Scientist: The target is a DUF2141 domain-containing protein from Sphingomonadales, possibly just one domain: MTITIAGLRNDKGVVQYCAAPRGSAFPDCEGTGVISGSVPISGQSATITLPRLANGEWAIAVFHDRNANGELDTFAGIPREGYGFSRNPGFRPRAPRFDEAVIELAGNANIDIRMRYLF

The starting nanobody, numbered sequentially, is: DVQLVESGGGSVQAGGSLRLSCAASGRTSSIYSNAWFRQAPGKEREFVVAIILSNGETSYADSVKGRFTISVDNAKDTVYLQMNSLKPEDTAVYYCAANRTPSTRLGFDFYWGLGTQVTVSS

Co-folded model of the target and the binder:
């Protein structure tokens, strides 16, 4: 699976990512089978390559970790950093459900994620 | 369960002022923060301002700093948005939001109102 991240505000820090299988605590990215990591930023984009991801249903969450501390900064429960999800769901009064971000992986897949900044 | 009702929207000329109200009802004691968002036609909903109720800390979007002020009347379970020096770019539906749950990273859960229209003409 190749994930292309677009719409990053700048190249400071890294993109943190999570690939979560069905049954995980998405988007909190905890539990068995979750794949996580970070990638560098080039200009206003980044690329995540997951070549050995098992076939099946996955949901992807990303955030722009500007200070590279591994954490999403928030204020009043609102993300202060850019974030995004597979399938680019519209803004809702809650985090997306797994089914709103789910992709079916069968072999190779190319996924585009556009970053959203609320601040 | 929390319900939010916005009011105070309307039409005003550029440079004018409006005060929006957001009345909360239901289990309001569980609200830990409030925010205002807005959505212009053809655009996605965007952040305006938020406040943490326990300590009064606020954070404003850069586009509204110095012009907009959030305030709270806890006795009335009401949040206000004072909007001064309004510009045509402020034309949008304004939504009140309440967050009842301490945030996880991306696992936020907000209650929303139905919105109130603000129109600023040049």
């Amino acid at each position: 699976m190749t994930i292309t991240i677009a719409g990053l505000r700048n190249d400071k820090g890294v993109v943190q990512y999570c690939a979560a299988p069905r049954g995980s605590a998405f988007p909190d990215c905890e539990g068995t089978g979750v794949i996580s990591g970070s990638v560098p930023i080039s200009g206003q984009s980044a690329t995540i390559t997951l070549p050995r991801l098992a076939n099946g249903e996955w949901a992807i969450a990303v955030f722009h970790d500007r200070n590279a501390n591994g954490e999403l900064d928030t204020f009043a429960g609102i993300p202060r950093e850019g974030y995004g999800f597979s399938r680019n769901p519209g803004f809702r009064p809650r985090a997306p459900r797994f089914d709103e971000a789910v992709i079916e992986l069968a072999g190779n897949a190319n996924i585009d994620i556009r970053m959203r900044y609320l601040f | 369960d929390v319900q939010l009702v916005e009011s105070g929207g309307g039409s005003v000329q550029a440079g004018g002022s409006l005060r929006l109200s957001c009345a909360a009802s239901g289990r309001t004691s569980s609200i830990y923060s409030n925010a205002w968002f807005r959505q212009a036609p053809g655009k996605e909903r965007e952040f305006v301002v938020a406040i943490i109720l326990s300590n009064g800390e606020t954070s404003y979007a850069d586009s509204v700093k110095g012009r907009f002020t959030i305030s709270v009347d806890n006795a009335k379970d009401t949040v206000y948005l004072q909007m001064n020096s309004l510009k045509p770019e402020d034309t949008a539906v304004y939504y009140c939001a309440a967050n009842r749950t301490p945030s996880t990273r991306l696992g936020f859960d907000f209650y929303w109102g139905l919105g109130t229209q603000v129109t600023v003409s040049s």

Colleague: All structures and binding verdicts here come from computed predictions, not measurements.

Scientist: The first step is binder Y32→L, S33→N, N99→H and F110→M. Y32 and S33 meet target A76, S33 by a hydrogen bond; N99 grazes it, and F110 contacts target G77, I78 and P93.

Colleague: Predicted affinity is far lower, with no reliable pose. Losing aromatic packing may contribute. The start stays the parent sequence.

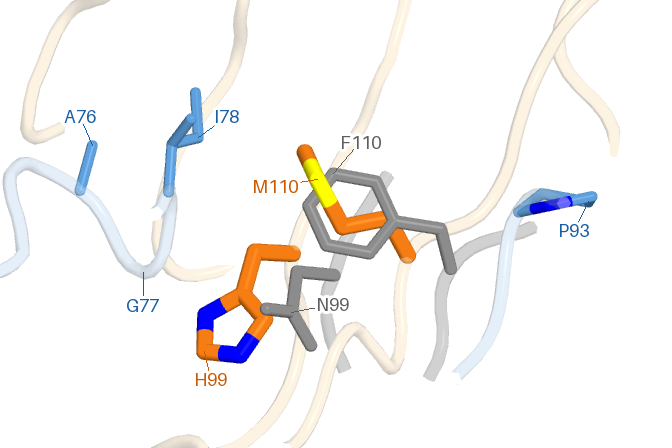
Binder F110→M and N99→H by target A76, I78 and P93, with old side chains gray, new ones orange and target residues blue. Each close-up shows one of several predicted models, with close polar atoms joined by dashes; the text follows the consensus of the predictions, so the two can differ.

Scientist: What about A50→H, I52→Y and S59→L, whose CDR2 positions surround target F75, with L106→F in CDR3, where leucine contacts target P27, L72, Y83 and F85?

Colleague: That is far inferior by the score, and its placement is uncertain. Every swap adds bulk, so crowding is plausible.

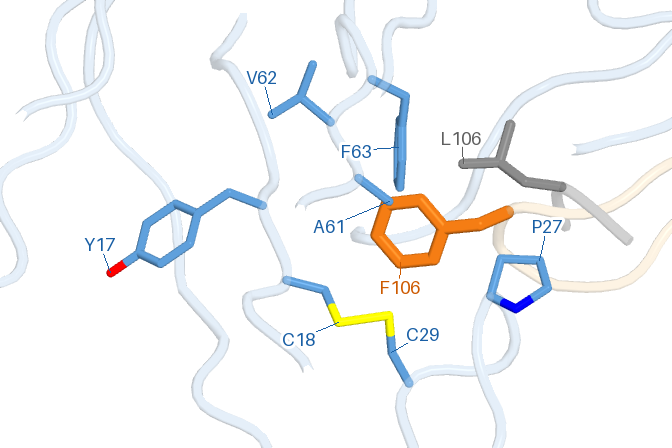
Binder L106→F near target P27, A61 and F63.

Scientist: And A35→S, N99→G, L106→K and D109→T? Besides L106's hydrophobic contacts, these only brush the target, around A76, I78 and R94.

Colleague: It is predicted to bind worse and finds no dependable pose. A charged lysine probably suits leucine's oily site poorly.

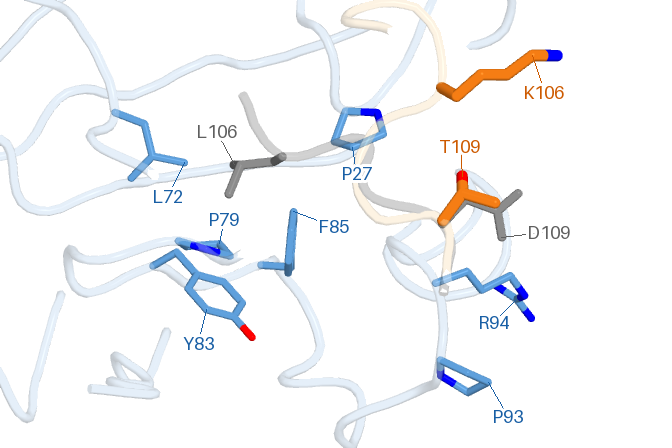
Binder L106→K and D109→T, overlaid on the parent's pose, near target L72, Y83 and R94.

Scientist: Suppose we take A50→Q and E57→W, both at contacts with target F75?

Colleague: Binding is much less likely, by the model, and the pose is unresolved. Larger neighbours may leave F75 too little room.

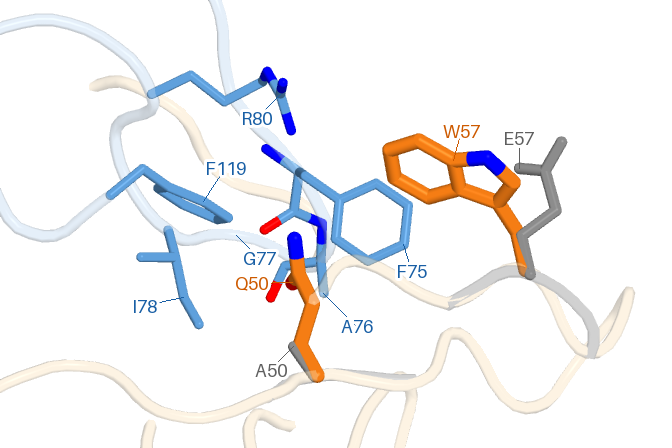
Binder A50→Q and E57→W, overlaid on the parent's pose, around target F75.

Scientist: Next, S33→K and F108→L. S33 bonds to target A76's backbone; F108 lies against target P79, R94 and A95.

Colleague: By the score it is greatly inferior, without a trustworthy pose. Lysine may be too long, or leucine too small to replace the ring.

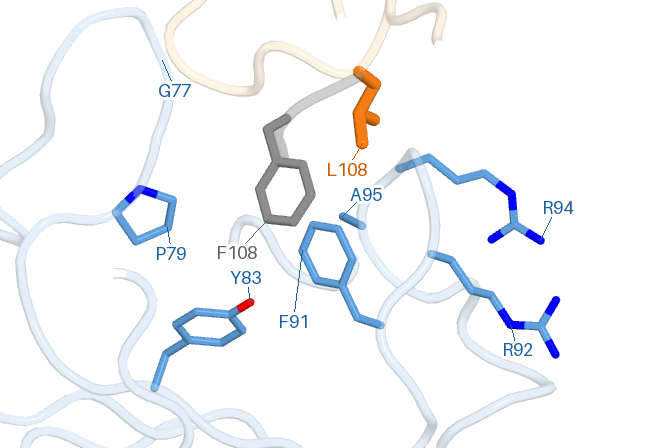
Binder F108→L, overlaid on the parent's pose, near target P79, R94 and A95.

Scientist: How about F108→W at that same site, with G107→N, where glycine skims target P27, D28 and A95?

Colleague: This is predicted to bind better and becomes the parent sequence. N107 hydrogen-bonds to target D28. W108 adds target Y83, F85, F91 and P96, plus hydrogen bonds to the R92 and R94 backbone. The indole probably fills the site better while offering a donor, though either swap could be responsible.

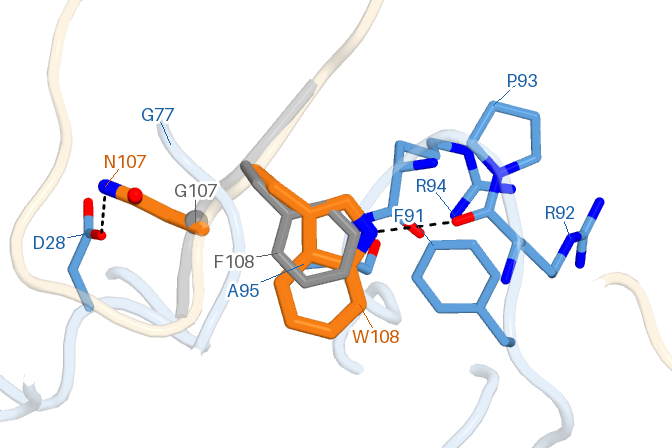
Binder F108→W and G107→N with target D28, F91, R92 and R94.

Scientist: On that parent, S33→D and A50→V, at the bond to target A76 and the contact with target F75?

Colleague: Predicted affinity drops sharply. V50 also reaches target I78 and F119, but the A76 bond goes, and binder F37 loses I78. Valine may wedge the surfaces apart, or aspartate's charge may be unwelcome.

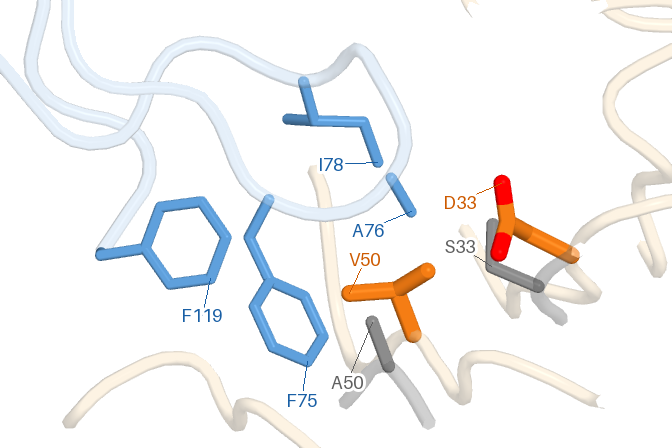
Binder A50→V and S33→D beside target F75, A76 and I78.

Scientist: Y32→L and E57→N, which touch target A76 and F75 respectively?

Colleague: The model makes binding less likely. N57 keeps F75, but L32 loses A76. Binder R105's salt bridge to target E30 and W108's bond to target R92 disappear, suggesting CDR3 shifts.

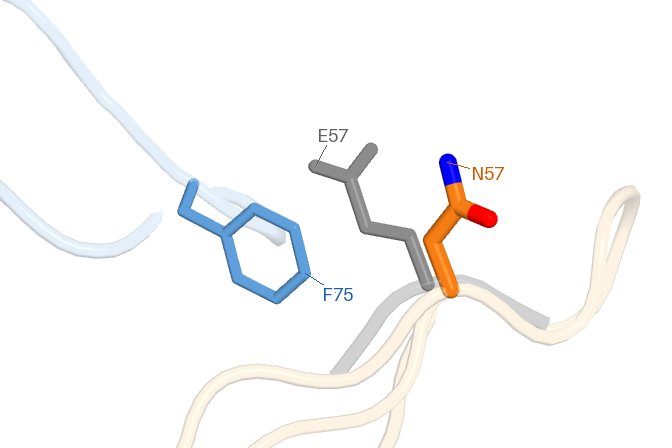
Binder E57→N beside target F75.

Scientist: Consider T104→S, L106→P, N107→T and D109→T. T104 grazes target L72 and T74, L106 occupies its hydrophobic patch, N107 bonds to target D28, and D109 meets target R94.

Colleague: They are predicted to bind much worse. P106 retains only target L72, and the others lose steady contact. Proline probably reaches too little of the patch and constrains the loop.

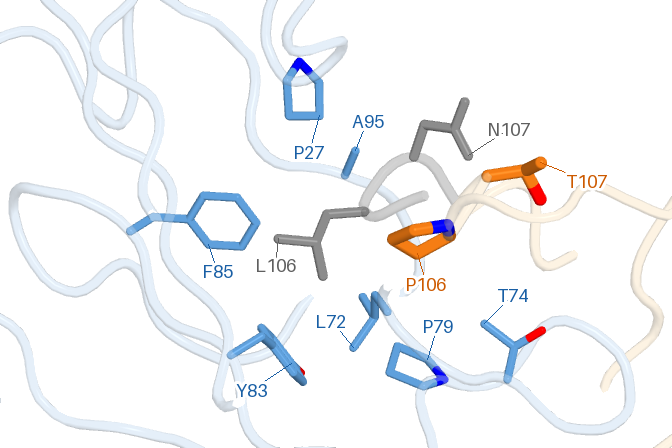
Binder L106→P and N107→T near target L72, Y83 and F85.

Scientist: What of E57→M, S103→R, L106→P and F110→L? E57 touches target F75, S103 makes a backbone bond with target T74, L106 sits in the patch, and F110 contacts target I78 and P93.

Colleague: The result is far inferior by the score. M57 keeps F75, but the T74 bond goes, P106 misses target P79 and Y83, and L110 only skims P93. CDR3 seems to loosen.

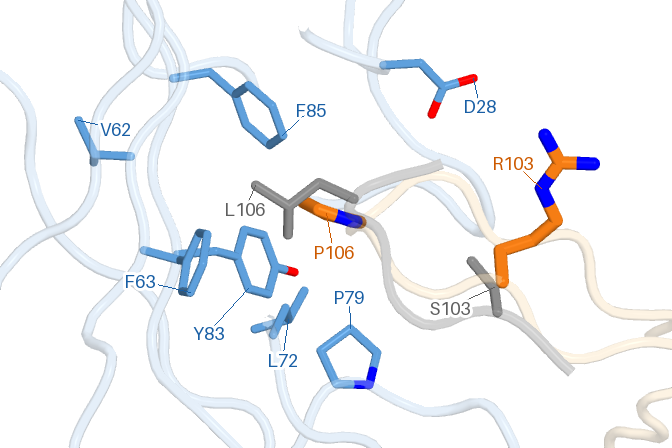
Binder L106→P and S103→R near target L72, P79 and Y83.

Scientist: And A50→V, E57→D, S103→P and D109→Y? The old residues at 50 and 57 meet target F75, S103 bonds to target T74, and D109 touches target R94.

Colleague: Predicted affinity is much lower, and no convincing pose emerges. Valine may crowd F75, and proline may distort CDR3.

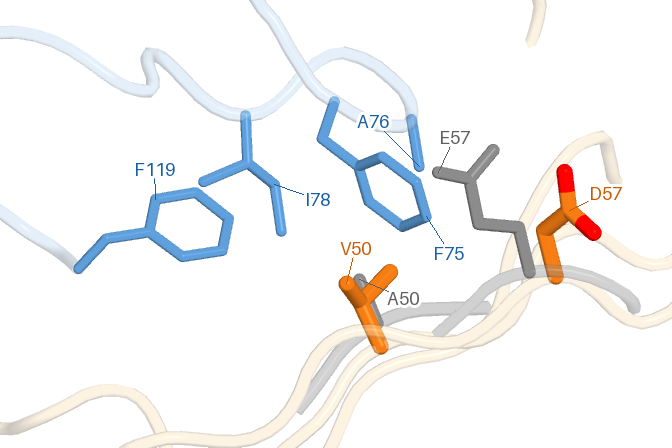
Binder A50→V and E57→D near target F75 and I78.

Scientist: Take S33→A, N99→T, P102→D and T104→K. S33 bonds to target A76, N99 and T104 brush target A76 and L72 respectively, and P102 has no steady contact.

Colleague: It is superior by the score, so all four enter the parent sequence. A33 touches A76 without the bond, the others only graze the target, and binder S59 gains a hydrogen bond to target R80. These contacts don't clearly explain the gain, but smallness at 33 seems to matter more than bonding.

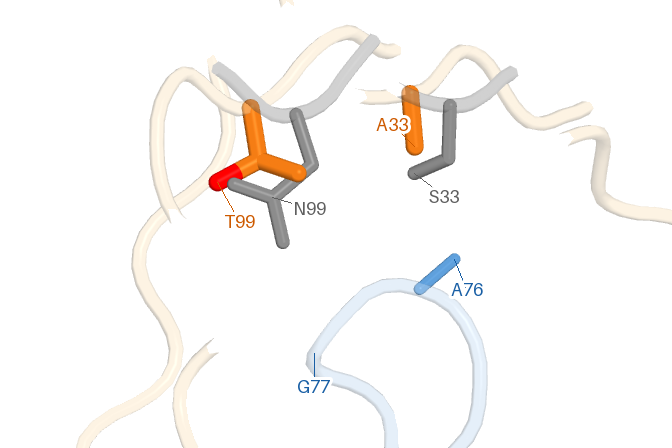
Binder S33→A and N99→T beside target A76 and G77.

Scientist: Now T58→R and N107→P, where threonine skims target F75 and asparagine bonds to target D28?

Colleague: By the model, it is far less likely to bind. R58 stays peripheral, P107 loses D28, and binder bonds to target T74 and R92 vanish. Proline cannot donate a hydrogen bond and may bend the loop.

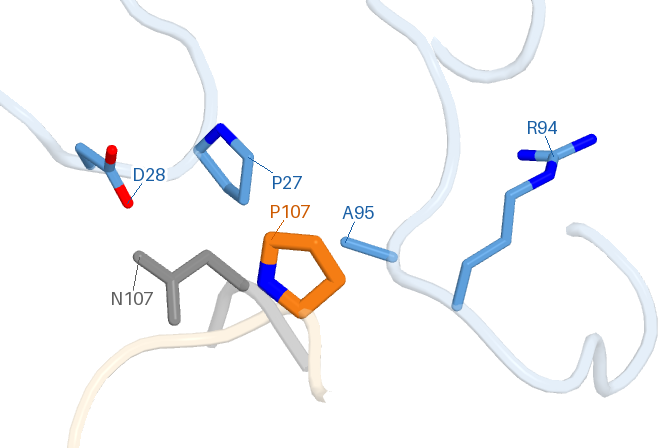
Binder N107→P near target P27 and D28.

Scientist: T99→F, S103→N, N107→K and W108→M? T99 grazes target A76, S103 and N107 bond to target T74 and D28, and W108 spans target P79 to P96 contacts.

Colleague: Much worse binding is predicted, with no settled pose. Methionine lacks the indole's broad face and donor, a likely contributor.

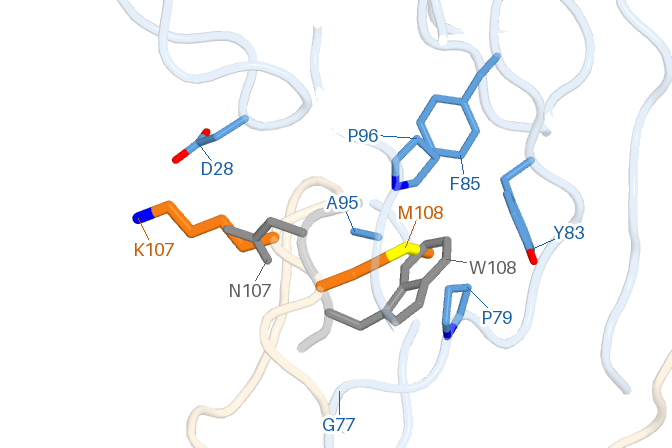
Binder W108→M and N107→K near target D28, Y83 and F85.

Scientist: What about D102→Y, at a glancing contact with target T74 and G77, and F110→L, against target I78 and P93?

Colleague: Predicted affinity falls steeply. Both positions keep their contacts, yet binder F37 and W108 lose target F91, and W108 loses target F85. The ring at 110 may brace its neighbours.

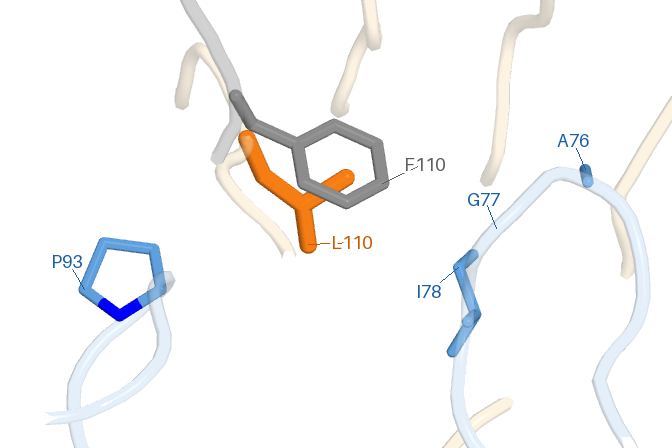
Binder F110→L beside target I78 and P93.

Scientist: Then I52→L, S59→A, D102→Y and S103→R? I52 and S59 flank target F75, S59 bonds to target R80, D102 brushes target T74, and S103 bonds to it.

Colleague: That is inferior by the score. F75 stays covered, but both hydrogen bonds go, which probably outweighs A59's new contact with target F119.

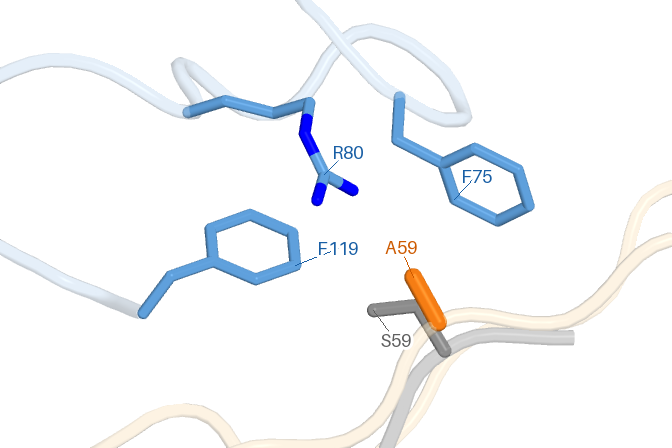
Binder S59→A among target F75, R80 and F119.

Scientist: Y32→D and L106→F? Y32 now grazes target A76, while L106 contacts target F63, L72, P79, Y83 and F85.

Colleague: It is predicted to bind far worse. D32 has no steady contact. F106 gains target P27 and A61 but loses P79, and binder bonds to target T74 and D28 break. The larger ring may displace the loop.

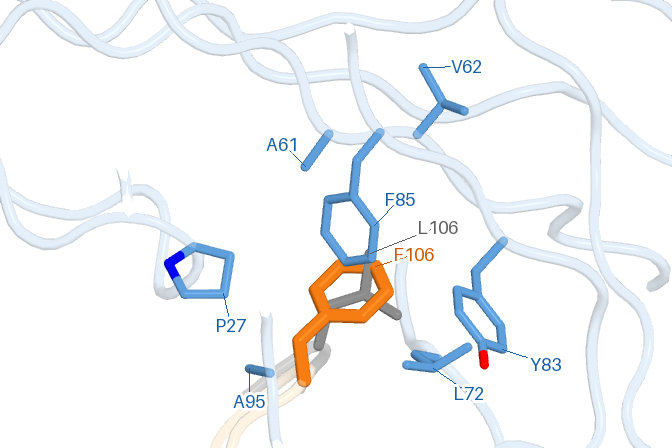
Binder L106→F among target P27, A61, L72 and Y83.

Scientist: And I31→L, N34→M, E57→R and W108→F? I31 and N34 have no steady contact, E57 touches target F75, and W108 bonds to the target's R92 and R94 backbone.

Colleague: Binding becomes less likely, by the model. L31 and M34 stay clear, and R57 keeps F75. F108 loses those bonds and target F85, F91 and P96, again suggesting the indole fits best.

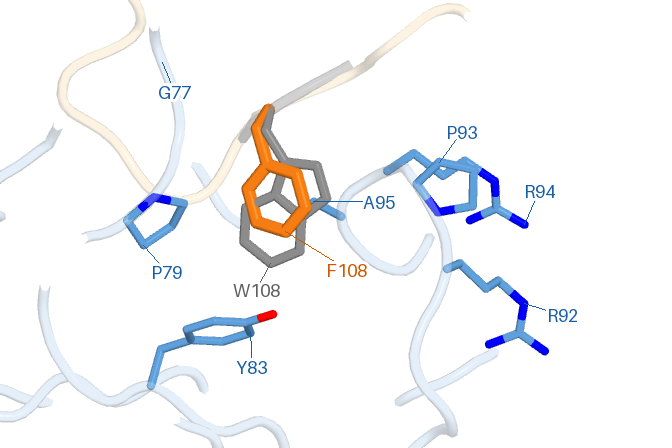
Binder W108→F near target Y83, R92 and R94.

Scientist: Which design is best overall?

Colleague: The one carrying S33→A, N99→T, P102→D, T104→K, G107→N and F108→W. It is predicted to bind far better than the start, with a moderately confident interface: DVQLVESGGGSVQAGGSLRLSCAASGRTSSIYANAWFRQAPGKEREFVVAIILSNGETSYADSVKGRFTISVDNAKDTVYLQMNSLKPEDTAVYYCAATRTDSKRLNWDFYWGLGTQVTVSS

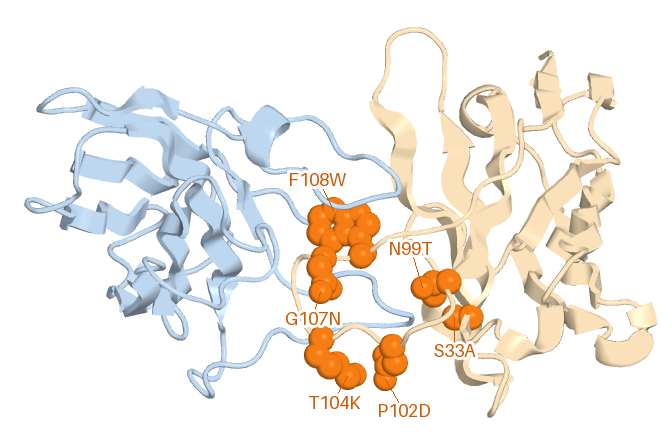
The final complex, target pale blue and binder pale orange, with side chains changed from the start as orange spheres.

Scientist: So what does this target want?

Colleague: The predictions favor a hydrophobic CDR3 anchor: leucine at 106 against target L72, Y83 and F85, tryptophan at 108 packing broadly and bonding to target backbone, and phenylalanine at 110 against target I78 and P93. Binder F37 and F47 also cover target I78.

Around that, they favor polar links from binder S59, S103, R105 and N107 to target R80, T74, E30 and D28 respectively, with alanines at binder 33 and 50 leaving room for target A76 and F75. Although swaps always came in groups, the pattern argues against extra bulk around F75, proline at binder 103, 106 or 107, and giving up the rings at 108 and 110.